# Side chains at a helical interface: a minibinder for a DUF86 protein

An arginine stands on one helix of our target, a DUF86 domain-containing protein from Enterobacterales. It offers a binder both a positive charge to pair with and a hydrocarbon stem to lean on. Nearby lie nonpolar side chains, acids and an aromatic loop, all facing an 87-residue helical minibinder.

Target sequence: MSKTEVKVLVDNILSSARKCEIYMEGLEQIDFNCDVKTQDSVLMNLIVIGEQATKVMAYHPDFVEANKQIPWAQIRGLRNRVAHGYFDVDLGTIWNTVKDDLPSLITMLENPNYPQLDQEQPEPK

Starting binder: SIEEILEEIIEIFEEIMEVLEPMMEAVEEMMDDLYEEIESLSSDDDEREEIEEEAEELLQILLYLFSMYRQTKNKKKSVERQLKALQ

Predicted structure:
């Protein structure tokens, strides 16, 4: 394959999403609001998540078609919204994204539908 | 006075952030243009792979600029706290 395999891109999204959960593990929102290092680490990983989703959409439209339940456009928008919203970053919104949105994203991407492009099935005629 | 110096430092940080903002926006736009180009290409590996490498380079530039922006903003906030403590 001449382009990055979709499994690698999905694994990168999962890795970054799980890092965000680990970084915030055991924190209250007030702790997060005062922890600039954790904030920056989470923001950088959210940009990476959005970028990897953008690559999935650009490189593997068949995978996107097979996985319409995943909100690809919303995930893609994370890159621009985090980087674009840096003047106006609402720490509460970032907190809620990690707490409310990433767990369901992780669940959906742990067992996605892979199109069978390389497998030949025995076919009755 | 120390207060005046801190105020000038804050203004310098604001000026740096104002320079970084349009640079990040330009990089984002360039990346989006490259992804549109990739979506329109056939699976001809030579052209596609080069554009994918360029988009990856732009991502690294965006992450660097974002890191610089965040560091500047956090330093500005630190100086603002020092200024408030003197008042």
């Amino acid at each position: 394959m001449s382009k990055t395999e979709v499994k690698v891109l999905v694994d990168n999204i999962l890795s970054s999403a799980r890092k965000c959960e680990i970084y915030m593990e055991g924190l209250e929102q007030i702790d997060f609001n005062c922890d600039v290092k954790t904030q920056d680490s989470v923001l950088m990983n959210l940009i990476v998540i959005g970028e990897q989703a953008t690559k999935v959409m650009a490189y593997h439209p068949d995978f996107v078609e097979a996985n319409k339940q995943i909100p690809w456009a919303q995930i893609r928008g994370l890159r621009n919204r985090v980087a674009h919203g840096y003047f106006d970053v609402d720490l509460g919104t970032i907190w809620n994204t990690v707490k409310d949105d990433l767990p369901s994203l992780i669940t959906m991407l742990e067992n996605p539908n892979y199109p069978q492009l390389d497998q030949e099935q025995p076919e009755p005629k | 006075s120390i207060e005046e110096i801190l105020e000038e430092i804050i203004e310098i940080f604001e000026e740096i952030m104002e320079v970084l903002e349009p640079m990040m926006e330009a990089v984002e736009e360039m990346m989006d243009d490259l992804y549109e180009e990739i979506e329109s290409l056939s699976s001809d590996d030579d052209e596609r792979e080069e554009i994918e490498e360029e988009a990856e380079e732009l991502l690294q530039i965006l992450l660097y600029l974002f890191s610089m922006y965040r560091q500047t903003k956090n330093k500005k906030k630190s100086v603002e706290r020092q200024l408030k403590a003197l008042q």

Every structure here, and every verdict on whether binding rises, falls or holds, comes from computation rather than measurement. Each variant makes one or more swaps in the incumbent, the best design so far, and is compared with it. Swaps are always in the binder, and the residues they contact belong to the target.

## L63F and R70I

On the binder's second helix, L63 rests against target M44 and I47. R70 forms a salt bridge with D40, hydrogen-bonds to Q39 and touches L43. Predicted binding after L63F and R70I deteriorates sharply, and no reliable complex emerges. Isoleucine cannot pair with an acid, and phenylalanine may crowd its neighbours, but either swap could be responsible.

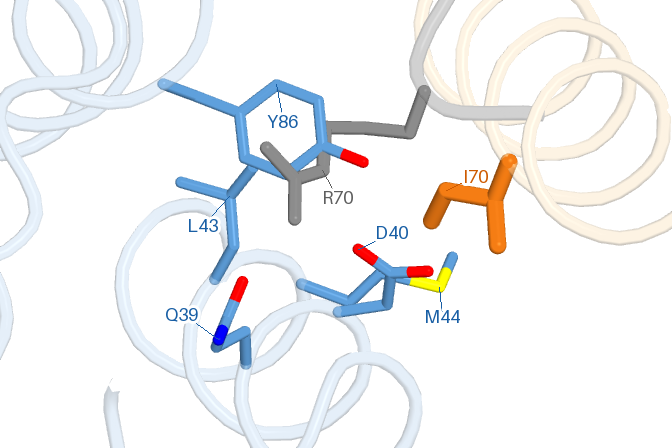
R70I near target Q39, D40, L43, M44 and Y86, with the old side chain gray, the new one orange and target residues blue. Here and below, any dashes link polar atoms that lie close in one sampled model; the description keeps to bonds found in a majority of the models.

## E18I

Binder E18, on the first helix, has no lasting contact with the target. Consider E18I, which is predicted to leave binding alone. Isoleucine finds no partner either, so its nonpolar surface presumably goes unused. The starting design remains the incumbent.

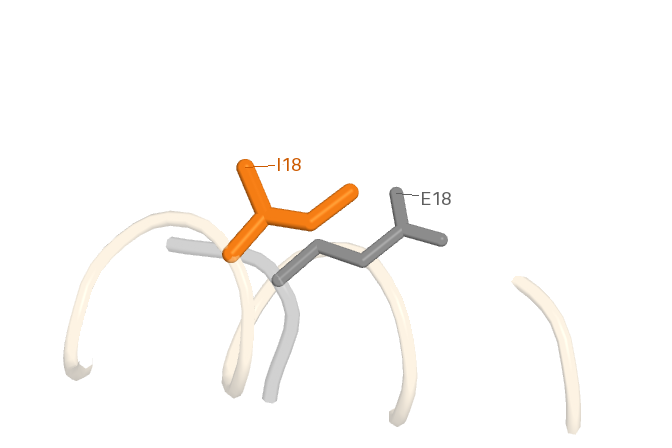
E18I, with no target residue close enough to draw.

## F66V

Binder F66, on the second helix, spreads across target L43, M44, I47, V82 and A83. Once F66V is made, the binder is expected to grip about as tightly as the incumbent does. Valine keeps only M44 and I47. Elsewhere, binder M24 gains target F87 while binder E25 loses H84. The full ring seems dispensable, although the swap is not kept.

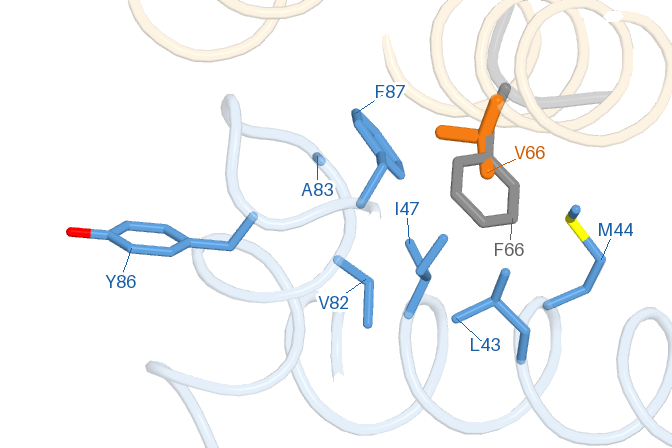
F66V among target L43, M44, I47, V82, A83, Y86 and F87.

## D32L and Y69F

Binder D32, on the first helix, forms a salt bridge with target R79, while Y69, on the second, leans on Y86. Here's the takeaway for D32L and Y69F: predicted binding deteriorates severely, with no dependable pose. Losing the charge pair seems a likelier cause than losing a hydroxyl, but the swaps are not tested separately.

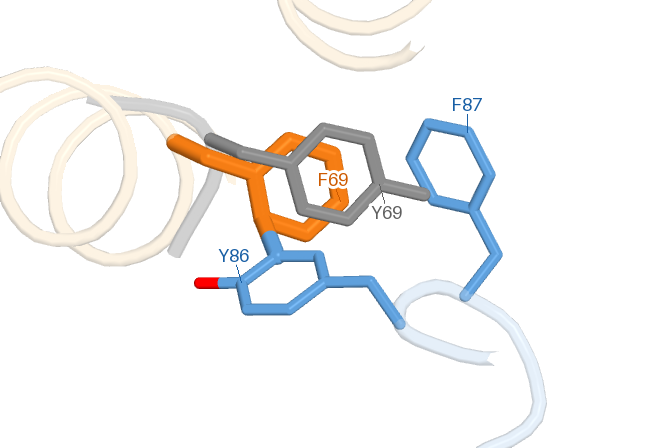
Y69F beside target Y86 and F87.

## E57Q

Binder E57 lies on the second helix without a steady target partner. Bottom line on E57Q: modelled binding is unaffected. Glutamine removes the charge while preserving the shape, and it too makes no regular contact. The incumbent stays.

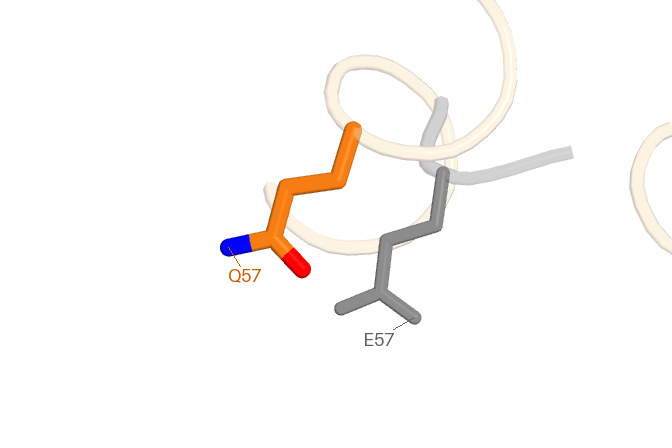
E57Q, with no target residue within drawing range.

## E21S, L63I and R70K

Binder E21, on the first helix, touches target Y86. L63 meets M44 and I47, and R70 engages Q39, D40 and L43. Predicted binding after E21S, L63I and R70K falls steeply, and the binder has no convincing placement. Lysine keeps the charge but lacks arginine's broad hydrogen-bonding head. That may matter, as may the shortened side chain at 21 or the altered branching at 63.

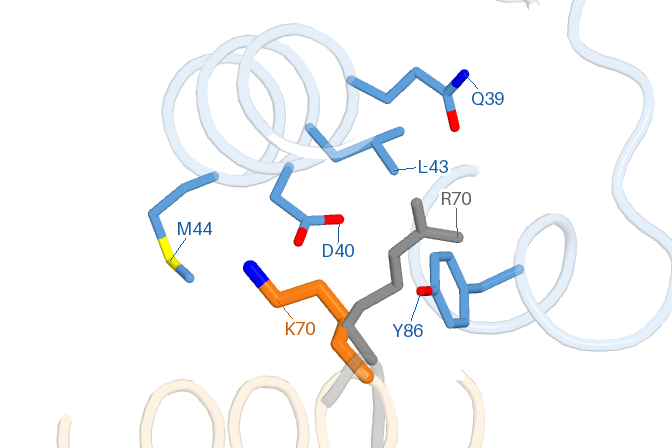
R70K near target Q39, D40, L43, M44 and Y86.

## E52K

Binder E52, early in the second helix, lies against target Y59. Consider E52K, which tends to improve binding in the model. Lysine keeps the Y59 contact, while binder F66 loses A83 and R70 loses its hydrogen bond to Q39. These contacts do not explain the gain, though a positive charge may suit the surroundings better. This variant becomes the incumbent.

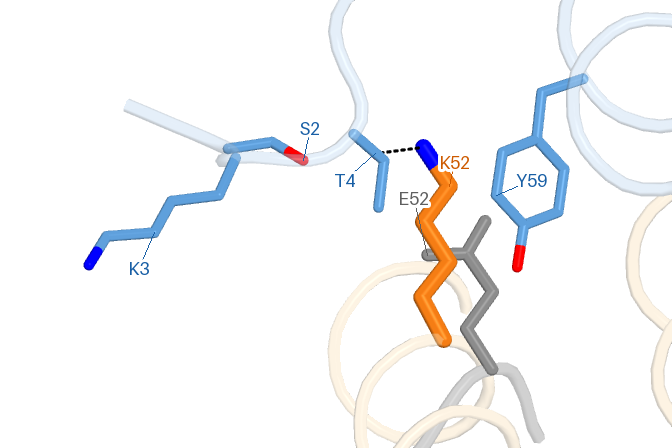
E52K with target S2, K3, T4 and Y59.

## R48S and E56W

On the binder's second helix, R48 grazes target Y59 and E56 forms a salt bridge with K55. Once R48S and E56W are made, the binder is predicted to grip far more loosely than the incumbent does. No trustworthy pose results. Replacing a paired acid with a bulky ring is the natural suspect, although serine's share is unknown.

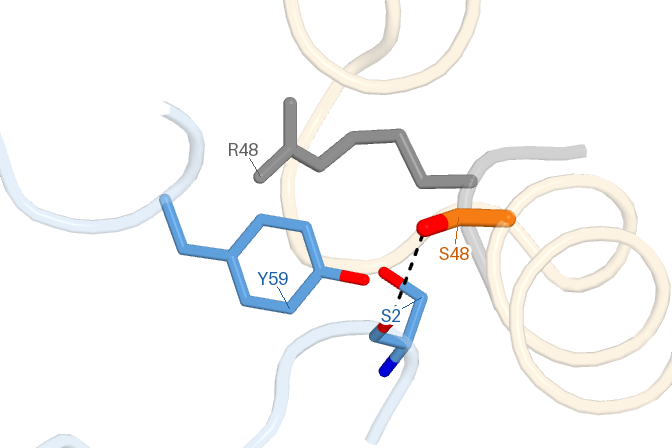
R48S near target S2 and Y59.

## K52S, F66Y and R70Q

Binder K52 touches target Y59, F66 covers L43, M44, I47, V82 and Y86, and R70 pairs with D40. Here's the takeaway for K52S, F66Y and R70Q: computed binding deteriorates badly, leaving no credible complex. The variant removes two positive charges and brings a hydroxyl to a nonpolar patch. Any of these could hurt, so the incumbent stands without a single swap taking the blame.

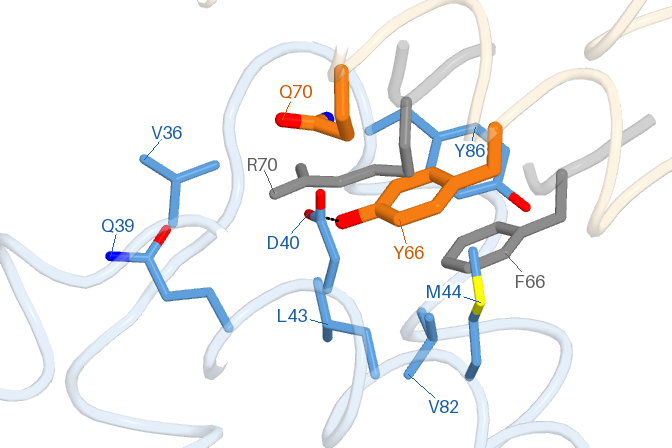
F66Y and R70Q among target V36, Q39, D40, L43, M44, V82 and Y86.

## E14K and K73L

Binder E14, on the first helix, has no steady partner. K73, on the second, hydrogen-bonds to the backbone of target Y86. Bottom line on E14K and K73L: improved predicted binding. Neither new residue holds a target contact, but binder R70 recovers Q39 and L43. The benefit may be indirect, perhaps through the seating of the helices, and cannot be assigned to either swap. Both are carried forward.

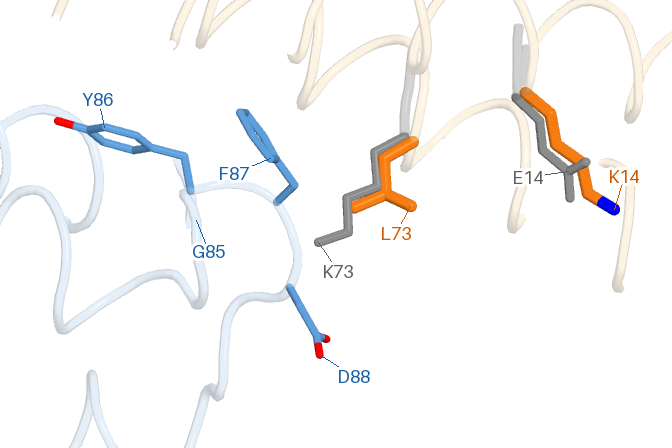
K73L and E14K, with target G85, Y86, F87 and D88.

## L63I and F66L

Binder L63 now meets target M44, I47 and V48, while F66 meets L43, M44, I47 and Y86. Predicted binding after L63I and F66L remains comparable. Isoleucine keeps only M44, and leucine just brushes I47. Binder E28 gains N80, M31 moves from E51 to R79, and E56 approaches the like-charged E51. These two positions apparently tolerate reduced nonpolar packing, but the incumbent is retained.

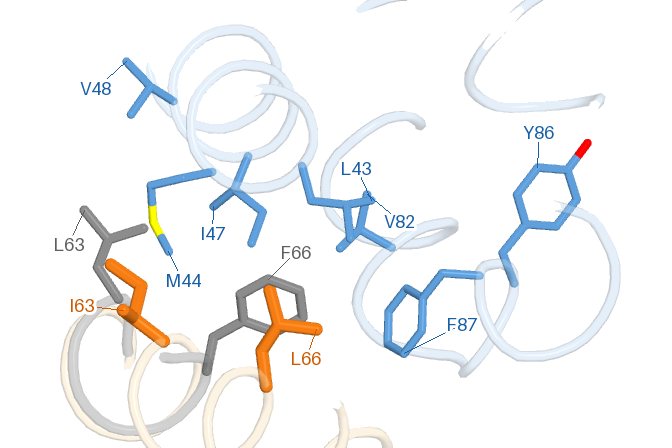
F66L and L63I with target L43, M44, I47, V48, V82, Y86 and F87.

## L59F and L62F

Midway along the binder's second helix, L59 touches target E51, and L62 only skims I47 and R79. Consider L59F with L62F, a pair predicted to improve binding. Binder F59 reaches I47, V48 and E51, while F62 settles against I47, R79 and A83. Binder M31, L63 and F66 give up some packing. The rings probably fill space the leucines leave open, and they enter the incumbent together, sharing the credit.

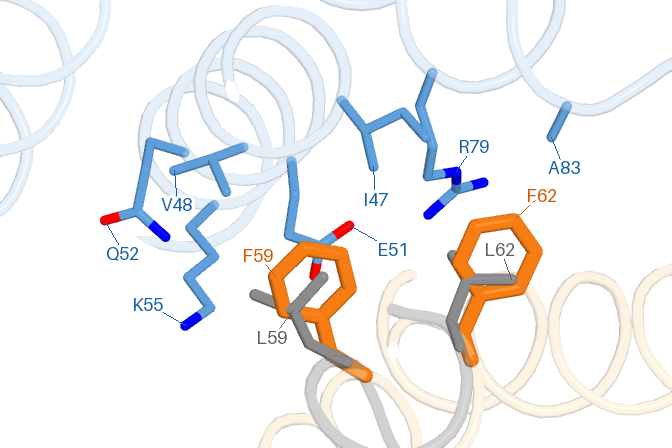
L59F and L62F with target I47, V48, E51, Q52, K55, R79 and A83.

## E28R and F66V

Binder E28, on the first helix, lies against target R79 and H84, with a salt bridge to the former and a hydrogen bond to the latter. F66 covers L43, M44, I47 and V82. Once E28R and F66V are made, the modelled grip is about as tight as the incumbent's.

Valine again keeps M44 and I47. Binder R28 packs against R79 despite their like charges and hydrogen-bonds to N80. Binder M31 regains E51, and R48 bonds to the backbone of target Y59. These additions may offset the losses, and neither swap is kept.

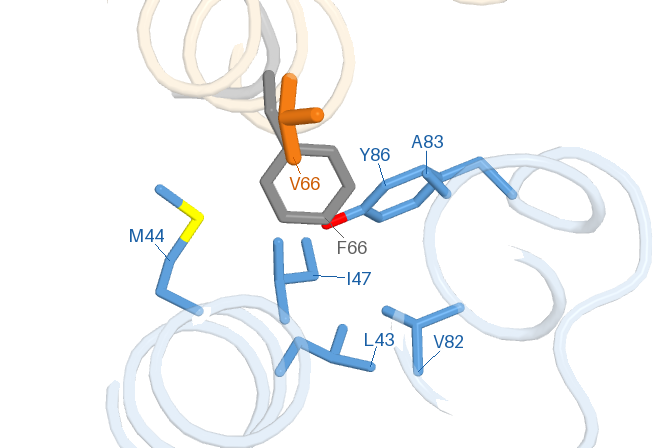
F66V with target L43, M44, I47, V82, A83 and Y86.

## Y35D, F59K and L63I

Binder Y35, on the first helix, hydrogen-bonds to target E51 and lies across E51, T54, K55, A58 and Y59. Binder F59 covers I47, V48 and E51, and L63 touches M44. Here's the takeaway for Y35D, F59K and L63I: predicted binding deteriorates drastically, with no well-defined pose. Since L63I has been tolerated alongside F66L, suspicion falls on the rings replaced by charges. Aspartate could repel E51, and lysine is ill suited to covering I47 and V48.

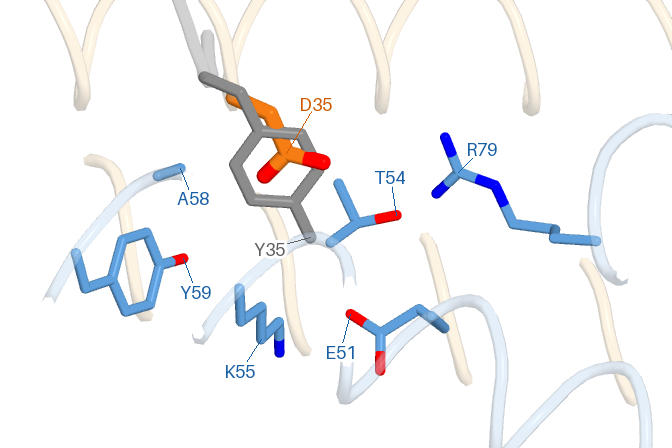
Y35D with target E51, T54, K55, A58, Y59 and R79.

## E28R and K52P

Binder E28 engages target R79 and H84. In the present incumbent, K52 both touches Y59 and forms a salt bridge with E5. Bottom line on E28R and K52P: poorer predicted binding. R28 meets only N80, and proline keeps Y59 but loses the bridge. E28R is tolerated with F66V, so proline, which also disrupts helical hydrogen bonding, is the likelier culprit. The incumbent stays.

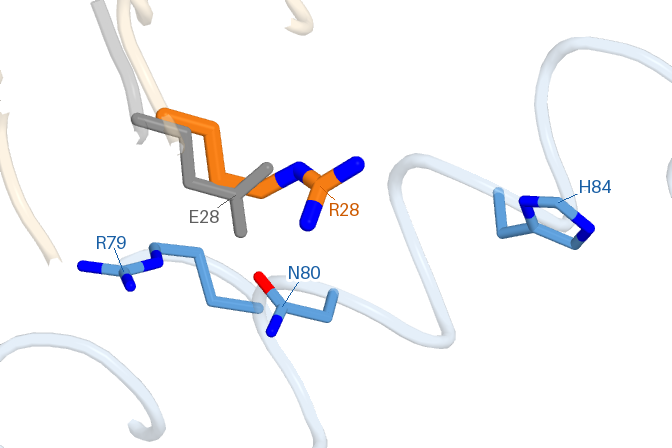
E28R near target R79, N80 and H84.

## E28M, E56D and N74H

Binder E28 contacts target R79 and H84, and E56 pairs with K55. N74, further along the second helix, touches V36 and hydrogen-bonds to D40. Predicted binding after E28M, E56D and N74H improves, and all three are adopted.

Methionine lies along R79, N80 and A83, and aspartate preserves the K55 bridge. Histidine keeps asparagine's contacts and adds packing against D40, while binder M24 gains Y86. Better surface fit plausibly outweighs the polar bonds lost at 28, though no swap is isolated.

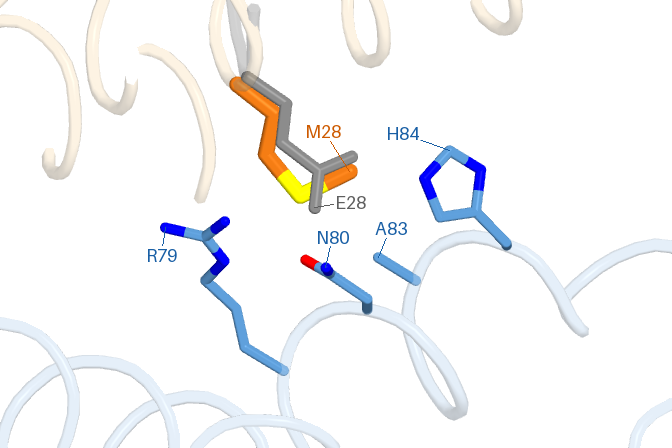
E28M with target R79, N80, A83 and H84.

## E15Q and I38V

On the binder's first helix, E15 has no regular partner and I38 rests on target Y59. Consider E15Q with I38V, which tends to leave computed binding alone. Glutamine stays unengaged and valine still reaches Y59, although binder E21 loses Y86. The smaller branched side chain seems sufficient, but the incumbent is unchanged.

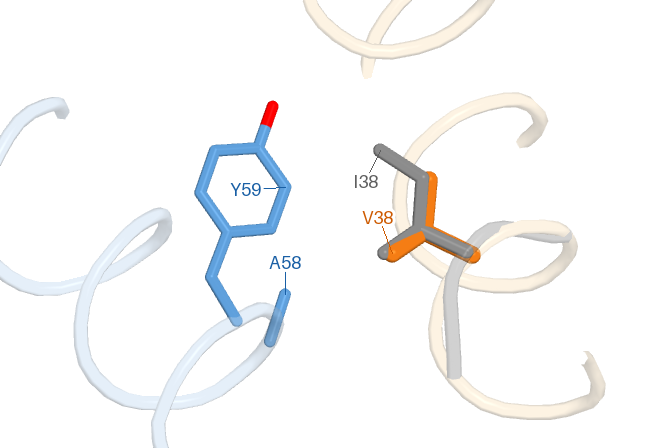
I38V beside target A58 and Y59.

## R48Y

Binder R48 makes only glancing contact with target Y59. Once R48Y is made, the binder is expected to hold the target about as tightly as the incumbent does. Tyrosine's contact is just as faint, suggesting that this position is too peripheral to exploit a ring. The swap is not kept.

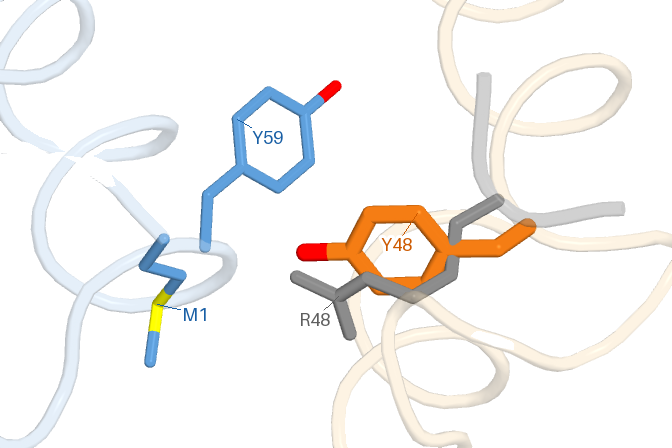
R48Y near target M1 and Y59.

## The resulting design

The best design overall carries E14K, E28M, E52K, E56D, L59F, L62F, K73L and N74H. It is predicted to bind far better than the starting binder, with a confidently modelled interface.

Final binder: SIEEILEEIIEIFKEIMEVLEPMMEAVMEMMDDLYEEIESLSSDDDEREEIKEEADELFQIFLYLFSMYRQTLHKKKSVERQLKALQ

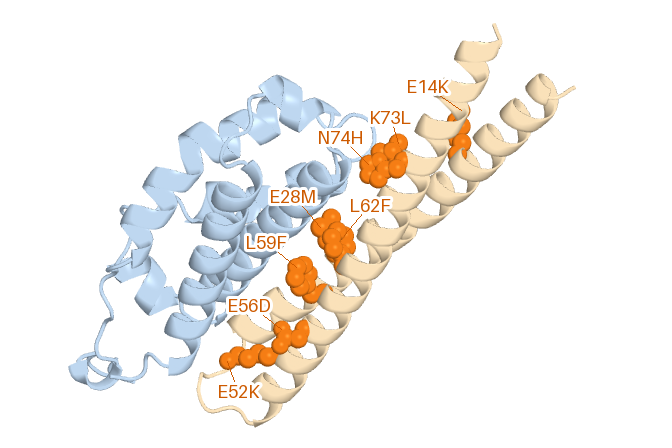
The final complex, with the target pale blue, the binder pale orange and side chains that differ from the start as orange spheres.

## What this target wants

The predictions favor a nonpolar centre over target L43, M44, I47, V48 and A83. Phenylalanines at binder positions 59 and 62 work well together, while 63 and 66 accept some smaller or reshaped nonpolar side chains. On the first helix, the favored design places Y35 across the target surface from E51 to Y59 and M28 along R79, N80 and A83. Binder E21, M24 and Y69 surround target Y86.

Around this centre, the predictions favor complementary charges: binder D32 against target R79, an acid at 56 against K55, R70 against D40, and K52 near E5, with binder H74 also hydrogen-bonding to D40. Lysine at 52 is the only gain traced to a single swap.

The models argue against replacing R70, removing the acid at 32 or 56, putting charges at 35 and 59, or placing proline at 52. Each warning comes from combined swaps, so individual blame remains uncertain. The swaps tried at binder positions 15, 18, 38 and 57, and tyrosine at 48, offer little predicted benefit.